# Fitting a minibinder to a Bacillales DUF3445 protein

How does a small protein grip a surface that mixes greasy side chains, charges and exposed backbone? Nonpolar groups need a close fit, while polar groups need partners to replace the water they give up. That is the problem posed by this DUF3445 domain-containing protein from Bacillales. The structures and binding outcomes here are all computational estimates, and none has been measured.

Target sequence: MKWIDNLESFPYPFKGSTYRYSNNSIPMKTPLCVEVTPDYKEEMQLKRTLLNHHAERCYQSLPHTITGQWEIVELVIDHLAAQYPDQFSVEKNGSKWTFNNKILEEKQEFTFGGESTLPEEPLAFISRHVQEDLILMMQRDGDLYLDAGQLCFPANWSLAFNLGMKFKSIHHPIPGFKEEGLDDRILQFLMRLEVGNPWERKNWSLMAGDRLDTSLETFDQWGKLRKQVTKENAGELVHIRVEVQKLFRLPRTNSILFTIHTHLLSLENLVSNREWLKQFHDILSELPPHITDYKGISLYKNEVLKYLSEQLESGKVV

Starting binder: MSKEKKLAKAKTHLKILISFAEMYDDNNGKNFGFSFDGDTNSKETLEKLYKQADKALKDYLEDD

Computed backbone of the complex, before any changes:
Amino acid sequence: MKWIDNLESFPYPFKGSTYRYSNNSIPMKTPLCVEVTPDYKEEMQLKRTLLNHHAERCYQSLPHTITGQWEIVELVIDHLAAQYPDQFSVEKNGSKWTFNNKILEEKQEFTFGGESTLPEEPLAFISRHVQEDLILMMQRDGDLYLDAGQLCFPANWSLAFNLGMKFKSIHHPIPGFKEEGLDDRILQFLMRLEVGNPWERKNWSLMAGDRLDTSLETFDQWGKLRKQVTKENAGELVHIRVEVQKLFRLPRTNSILFTIHTHLLSLENLVSNREWLKQFHDILSELPPHITDYKGISLYKNEVLKYLSEQLESGKVV
Amino acid sequence: MSKEKKLAKAKTHLKILISFAEMYDDNNGKNFGFSFDGDTNSKETLEKLYKQADKALKDYLEDD
């Protein structure tokens, strides 16, 4: 599957030439939990194929999450209809809703809160209308738990493994800060998240190939590419992968909606921006070994650096 | 849960276990992040994955 490479719309994550140790969450100016891109139809075709044929790995929920799932349906539909009125609409007659996805030419009538009035669980239903992966975190026992989710486009993780687990184990790219309580600060930040004050962050990685579905379950389909990276093929084969992650407090269940929108950009397109080339080369050069291991790029980091160095040299010589 | 769903779950957990073990070996036994829960102790994660796969397989084999 080929994706649209668009430098102007790519959520480039770096602000300088030094790797920064931070949570990098910022308050959202426009509190929109989901976004529509030019890839919408193609990504939805892939996502629906995954949900239809691989439901066990792509969708899971615990029984206590149904009310929170309905809150997600309400939030997502309201945001889509408000932001994209030419592409989505909703008609609400009391509890009877008619949701119109004009892009896919689909209408769904349902009773809000009436689970049997949808073709599937509320979260599974709405996931078929958005590009993002959708995670419901429930607050219980002084922690946040991943208690329901739709995950079609993970970066080398698994919904099936993580269902019902604590979110408190927040990975951190800065070894040495973690044991000193930074994970507690991130949990405290999440626990203080207020309704109407959503936050976003960008999480970056590298990947070999252009596959959106890099789940653990599909490792045999993408894992070998990491060993095939050379400086000669890195431009086409390696992509920077950026997750735009958004966090919304849900008022009725006091749960958190976590949305993940994955974006890919090939290195050959990244290097066409000479400022980005310089910044990324410098950041990658100075990554501590533990961060390199943590990000899972140790197998091909040196070949990527050779590629980037050559791109810097060729631009300067001419 | 139907027998067919129990089998699908067991297959999923077995695939996760195998994939993680291969990634662990590819990373020369060094800890690596996988995205959501941030556990950086990959050996402990491998043990948890084994327990999950074992349970899923036993649930399938015991059949309702």
């Amino acid at each position: 599957m080929k994706w649209i490479d668009n430098l102007e719309s790519f959520p480039y994550p770096f602000k300088g030439s030094t790797y920064r140790y931070s949570n990098n969450s910022i308050p959202m100016k426009t509190p929109l939990c989901v976004e529509v891109t030019p890839d919408y139809k193609e990504e939805m075709q892939l996502k629906r194929t995954l949900l239809n044929h691989h439901a066990e790995r792509c969708y899971q929920s615990l029984p206590h999450t149904i009310t929170g799932q309905w809150e997600i349906v309400e939030l997502v539909i309201d945001h889509l209809a408000a932001q994209y009125p030419d592409q989505f609409s909703v008609e609400k007659n009391g509890s009877k809703w008619t949701f119109n996805n004009k892009i896919l030419e689909e209408k769904q009538e349902f009773t809000f809160g009436g689970e049997s009035t949808l073709p599937e669980e509320p979260l599974a239903f709405i996931s078929r209308h958005v590009q993002e992966d959708l995670i419901l975190m429930m607050q219980r026992d002084g922690d946040l738990y991943l208690d329901a989710g739709q995950l079609c486009f993970p970066a080398n993780w698994s919904l099936a493994f993580n269902l019902g687990m604590k979110f408190k184990s927040i990975h951190h790219p800065i070894p040495g800060f973690k044991e000193e309580g930074l994970d507690d600060r991130i949990l405290q930040f999440l626990m203080r998240l207020e309704v109407g004050n959503p936050w976003e962050r960008k999480n970056w990685s590298l990947m070999a190939g252009d596959r959106l579905d890099t789940s653990l379950e599909t490792f045999d389909q993408w894992g070998k590419l990491r060993k095939q990276v050379t400086k000669e093929n890195a431009g086409e084969l390696v992509h920077i992968r950026v997750e735009v992650q958004k966090l919304f407090r849900l008022p009725r269940t006091n749960s958190i909606l976590f949305t993940i929108h994955t974006h890919l950009l090939s290195l050959e397109n990244l290097v066409s921006n000479r400022e980005w080339l310089k910044q990324f080369h410098d950041i990658l050069s100075e990554l501590p070994p533990h961060i390199t291991d943590y990000k899972g790029i140790s197998l091909y980091k040196n070949e990527v650096l050779k590629y980037l160095s050559e791109q810097l040299e060729s631009g300067k010589v001419v | 849960m139907s027998k067919e769903k129990k089998l699908a779950k067991a297959k999923t957990h077995l695939k996760i276990l195998i994939s993680f073990a291969e990634m662990y070996d590819d990373n020369n036994g060094k800890n690596f992040g996988f995205s959501f829960d941030g556990d950086t102790n990959s050996k402990e994660t491998l043990e948890k994955l084994y327990k999950q796969a074992d349970k899923a397989l036993k649930d399938y084999l015991e059949d309702d």

The 64-residue binder meets the target through two helices and their connecting loop. Each mutant is built from the current lead and compared with it. Mutations come in pairs, so individual contributions can only be inferred.

## Ala8 to Arg, Phe34 to Thr

Changing Ala8 to Arg and Phe34 to Thr is predicted to stabilize the complex. In helix 1, alanine hardly reaches target Glu56, whereas arginine forms a salt bridge with it. Binder Lys15 also gains one with target Asp220. In the loop, threonine gives up the phenylalanine's packing against target Trp157 and Phe161, a loss the charge pairs may outweigh. This mutant becomes the current lead.

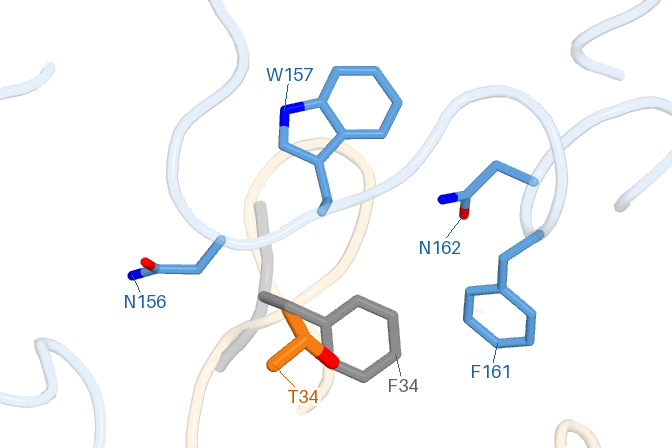
Phe34 to Thr near target Asn156, Trp157 and Phe161, with the old side chain gray, the new one orange and target residues blue. Here and below, any dashes link polar atoms that lie close in one sampled model; the discussion ignores those that don't recur across predictions.

## Thr45 to Phe, Lys48 to Thr

Thr45 to Phe with Lys48 to Thr, both in helix 2, is expected to reduce affinity. Both positions still touch target Phe161, but the shorter Thr48 loses lysine's hydrogen bonds to target His172 and the Ser169 backbone. The new ring finds no additional partner to compensate. The lead stays as it is.

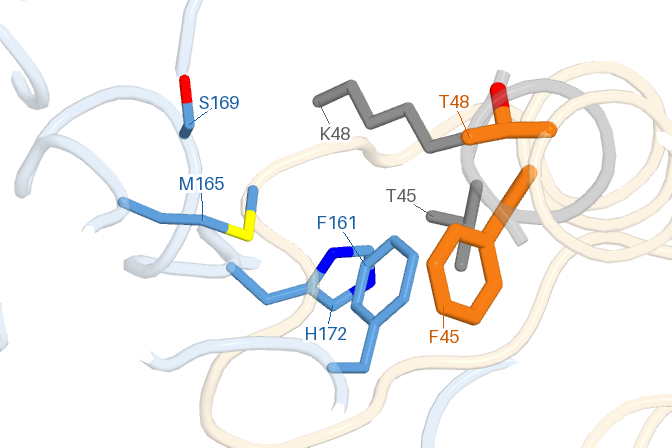
Lys48 to Thr and Thr45 to Phe, with target Phe161, Met165, Ser169 and His172.

## His13 to Ile, Asp37 to Ala

Replacing His13 with Ile and Asp37 with Ala is predicted to destabilize the complex. His13 in helix 1 rests against target Ala160, while isoleucine makes no lasting contact, so extra hydrophobicity seems to buy nothing. Loop position 37 only grazes the target in either form. Binder Gln52 also loses its hydrogen bond to the backbone of target Phe161. Neither mutation is kept.

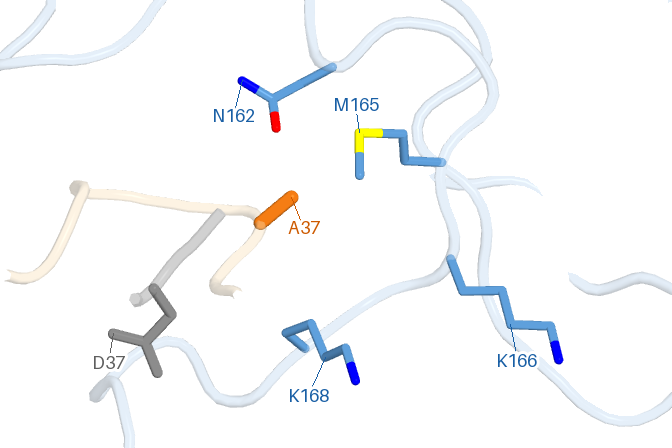
Asp37 to Ala near target Asn162, Met165 and Lys168, with the old binder overlaid on the new pose.

## Ile16 to Leu, Gln52 to Met

A large drop in affinity is expected from Ile16 to Leu plus Gln52 to Met. In helix 1, leucine meets the same target residues as isoleucine: Ser158, Leu216 and Glu217. In helix 2, methionine stays against target Phe161 but cannot reproduce glutamine's hydrogen bond to its backbone. That loss may matter, as may leucine's different branching. The lead is unchanged.

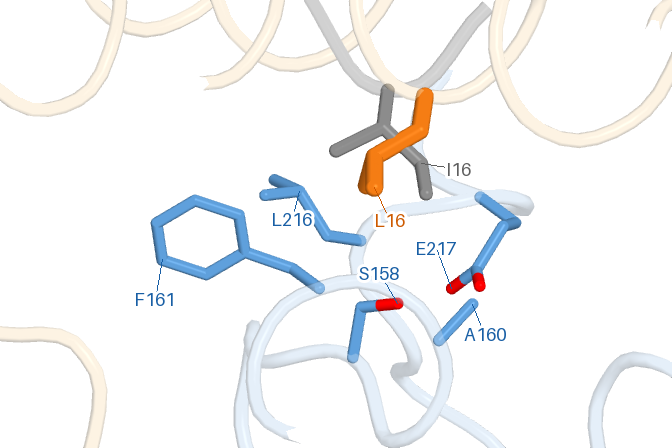
Ile16 to Leu beside target Ser158, Leu216 and Glu217.

## Phe32 to Ile, Ser35 to Gly

The loop mutations Phe32 to Ile and Ser35 to Gly are expected to enhance affinity. Phenylalanine only skims target Asp293 and Tyr294, while isoleucine settles against target Gly296, where the absent side chain allows a close approach. Position 35 makes little contact either way, though glycine may let the loop bend more comfortably. Both enter the lead.

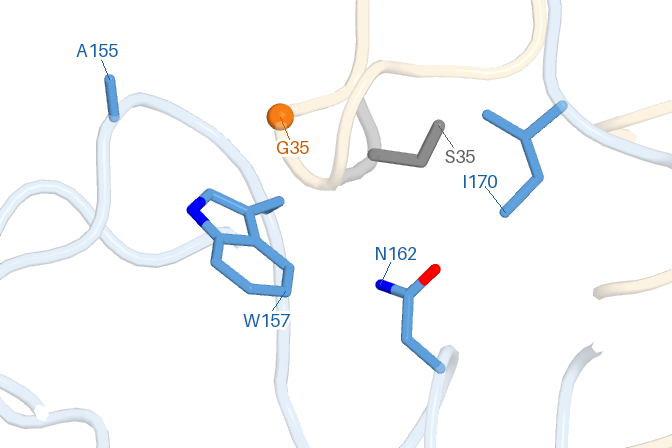
Ser35 to Gly near target Ala155 and Trp157.

## Thr34 to Pro, Thr40 to Pro

Converting both Thr34 and Thr40 to Pro leaves predicted stability about the same. Position 34 remains in light contact with target Asn156 and Trp157, and position 40 loses its packing against target His171 and Pro173. Binder Phe36 picks up target Ile135, perhaps offsetting this. The lead keeps both loop threonines.

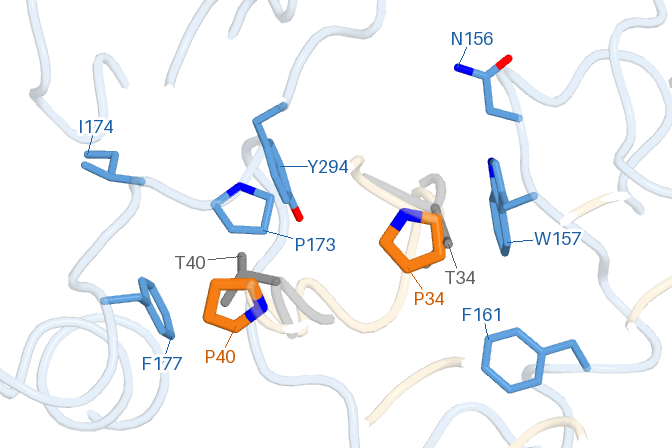
Thr40 to Pro and Thr34 to Pro, with target Asn156, Trp157, Pro173 and Tyr294.

## Ser19 to Gln, Ile32 to Glu

Together, Ser19 to Gln and Ile32 to Glu are predicted to destabilize the complex severely. In helix 1, glutamine trades serine's hydrogen bond to the target Leu216 backbone for bonds to the Phe219 and Asp220 backbone. Glu32 still touches target Gly296 and adds polar links to Asn156 and Arg226. However, binder Arg8 loses target Glu56 and binder Lys15 loses target Glu217, suggesting that the new contacts unseat helix 1. The mutant is set aside.

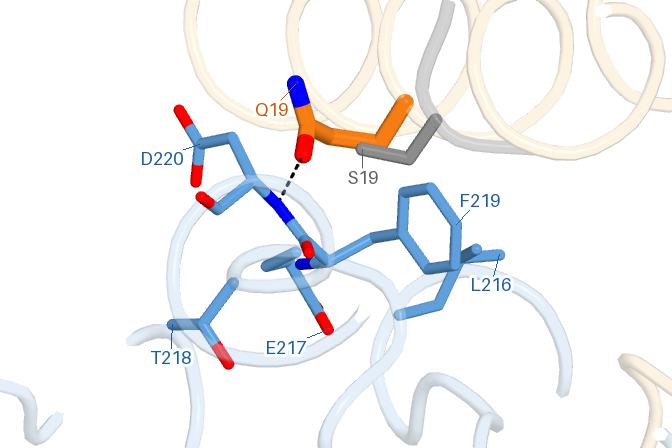
Ser19 to Gln beside target Leu216, Phe219 and Asp220.

## Met23 to Thr, Asp37 to Tyr

Affinity is expected to fall sharply with Met23 to Thr and Asp37 to Tyr. Methionine in helix 1 spans target Asn156, Leu216 and Phe219, but the short threonine reaches only Phe219. In the loop, tyrosine lies against target His171, which aspartate merely brushes. Binder Ile16 also loses target Leu216, so thinner packing along the helix is a plausible cause. Neither change is adopted.

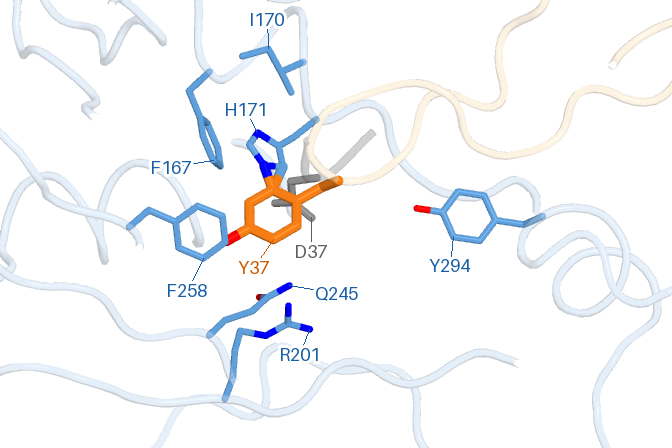
Asp37 to Tyr among target Phe167, Ile170 and His171.

## Asn31 to Tyr, Gly33 to Leu

Asn31 to Tyr combined with Gly33 to Leu is predicted to destabilize the complex greatly. Loop position 31 stays peripheral, but Gly33's backbone hydrogen bond with target Tyr294 gives way to simple packing by leucine. The binder shifts, and its Arg8 loses the salt bridge to target Glu56. This close backbone approach may leave no room for a side chain. The current lead stands.

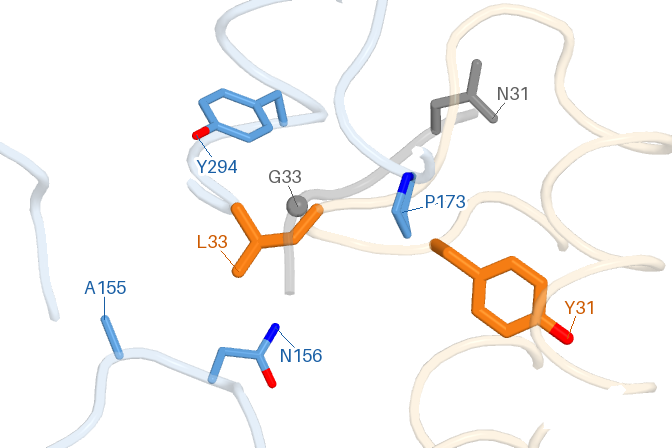
Gly33 to Leu and Asn31 to Tyr near target Asn156 and Tyr294.

## Met23 to Leu, Phe36 to Pro

Met23 to Leu paired with Phe36 to Pro is predicted to stabilize the complex. Leucine lets go of target Leu216 but, unlike threonine, retains both Asn156 and Phe219, and binder Phe20 now covers Leu216. Proline keeps target Leu146, Trp157 and Asn162, and gains Phe167 while losing Met137, Ile170 and Phe258. Binder Thr34 and Asp37 gain hydrogen bonds to the backbone of target Asn156 and Lys168, respectively, so the compact, rigid ring may position the loop better. This is the new lead.

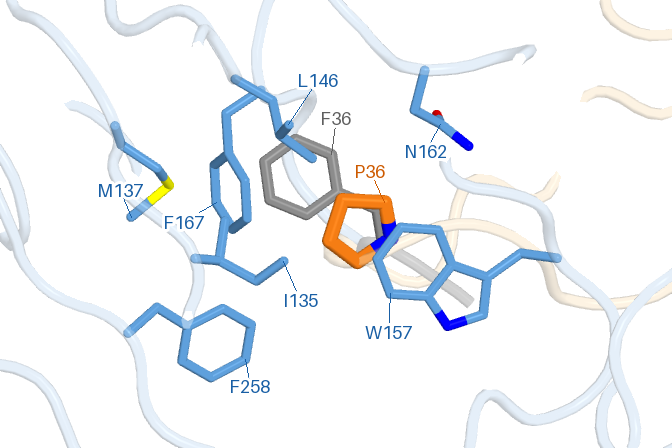
Phe36 to Pro among target Leu146, Trp157, Asn162 and Phe167.

## Lys15 to Ala, Asp26 to Glu

In helix 1, Lys15 to Ala and Asp26 to Glu are expected to reduce affinity. Glutamate preserves aspartate's salt bridges with target Arg226 and Lys227. Alanine, though, forfeits lysine's salt bridge to target Asp220 and its hydrogen bond to the Glu217 backbone, making it the likelier cause. The lead retains Lys15 and Asp26.

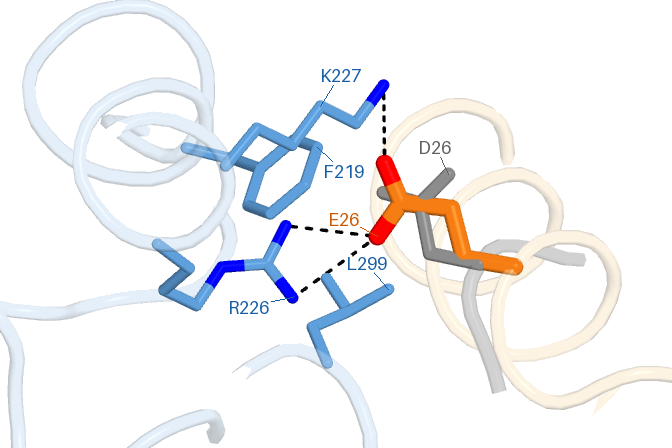
Asp26 to Glu beside target Arg226 and Lys227.

## Thr34 to Ser, Gly38 to Ser

Little change in affinity is expected from Thr34 to Ser with Gly38 to Ser. Ser34 preserves the hydrogen bond to the target Asn156 backbone, and Ser38 adds one to target Tyr294, which glycine scarcely contacts. Meanwhile, binder Asp37 loses its bond to the target Lys168 backbone, so the loop's gains and losses may cancel. The lead is retained.

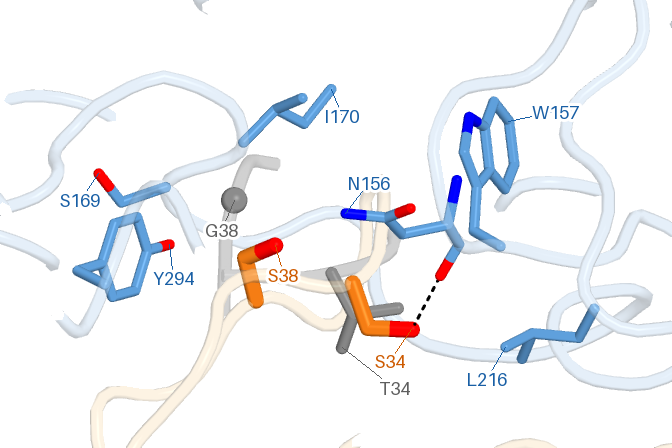
Thr34 to Ser and Gly38 to Ser, with target Asn156, Trp157 and Tyr294.

## Thr34 to Ser, Thr45 to Ile

Thr34 to Ser with Thr45 to Ile is predicted to leave stability essentially unchanged. Serine again bonds to the target Asn156 backbone, and isoleucine meets target Phe161 as threonine does. A greasier residue at 45 seems to add little, and neither mutation is carried forward.

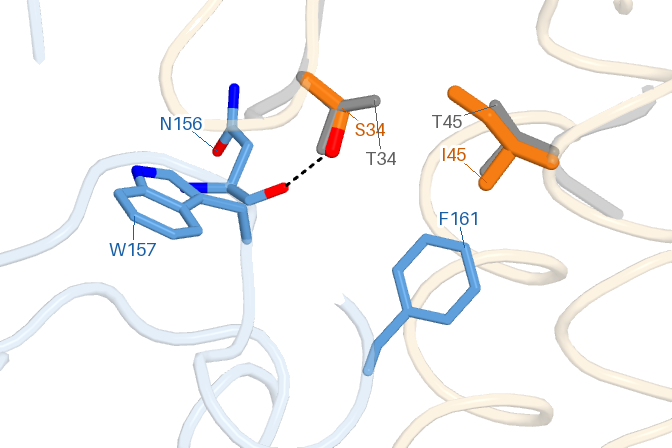
Thr34 to Ser and Thr45 to Ile near target Asn156, Trp157 and Phe161.

## Glu22 to Gln, Asp39 to His

With Glu22 to Gln and Asp39 to His, expected affinity holds about steady. Position 22 in helix 1 leans on target Phe219 with or without its charge. In the loop, Asp39 makes only a glancing contact, whereas histidine nestles against target Phe161, Met165 and Ile170 and hydrogen bonds to Asn162. Binder Pro36 loses target Leu146 and Asn162, which may cancel the benefit. The lead remains in place.

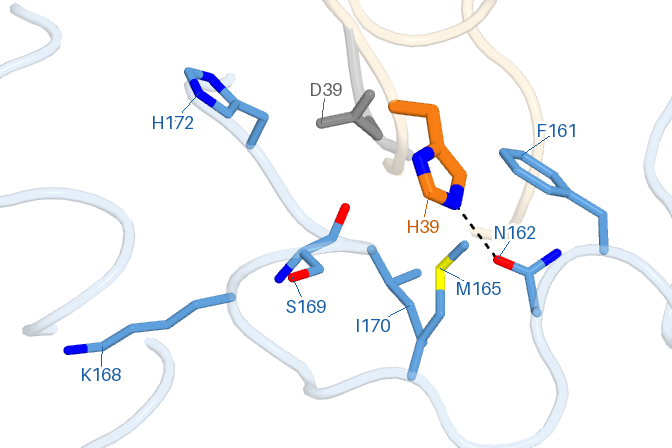
Asp39 to His among target Phe161, Asn162, Met165 and Ile170.

## What the target asks of a binder

The best design carries Arg8, Leu23, Ile32, Thr34, Gly35 and Pro36. Its modelled interface is confident, and its predicted affinity is far above that of the start.

Final binder: MSKEKKLRKAKTHLKILISFAELYDDNNGKNIGTGPDGDTNSKETLEKLYKQADKALKDYLEDD

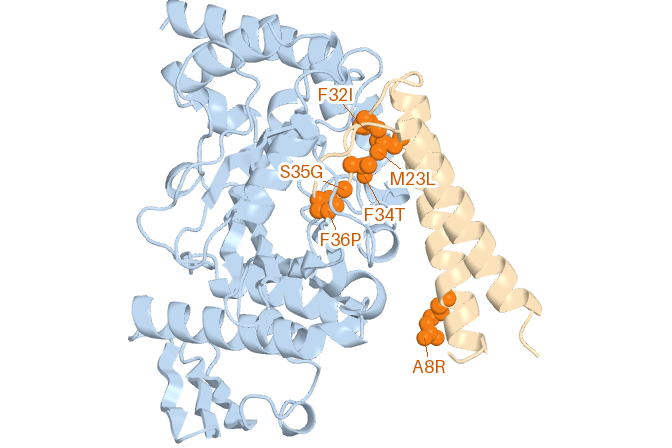
The final complex, with the target pale blue, the binder pale orange and side chains that differ from the start as orange spheres.

Along helix 1, the predictions favor complementary charges: binder Arg8 for target Glu56, Lys15 for Asp220, and an acid at 26 for Arg226 and Lys227. They also favor binder His13 against target Ala160, and Ile16, Ser19, Phe20 and Leu23 over the patch around target Leu216 and Phe219.

In the binder's loop, they favor nonpolar Ile32 against target Gly296, glycine at 33 and 35, and Pro36 beside target Trp157. Thr or Ser at 34 and Asp37 supply hydrogen bonds to target backbone. Helix 2 surrounds target Phe161, preferably with Lys48 and the hydrogen-bonding Gln52 intact.

With the caveat that every mutation had a partner, the predictions argue against bulk at binder positions 19 and 33, a short side chain at 23, and removing the polar groups at 15, 48 or 52. Extra contacts seem to offer little when they displace existing ones.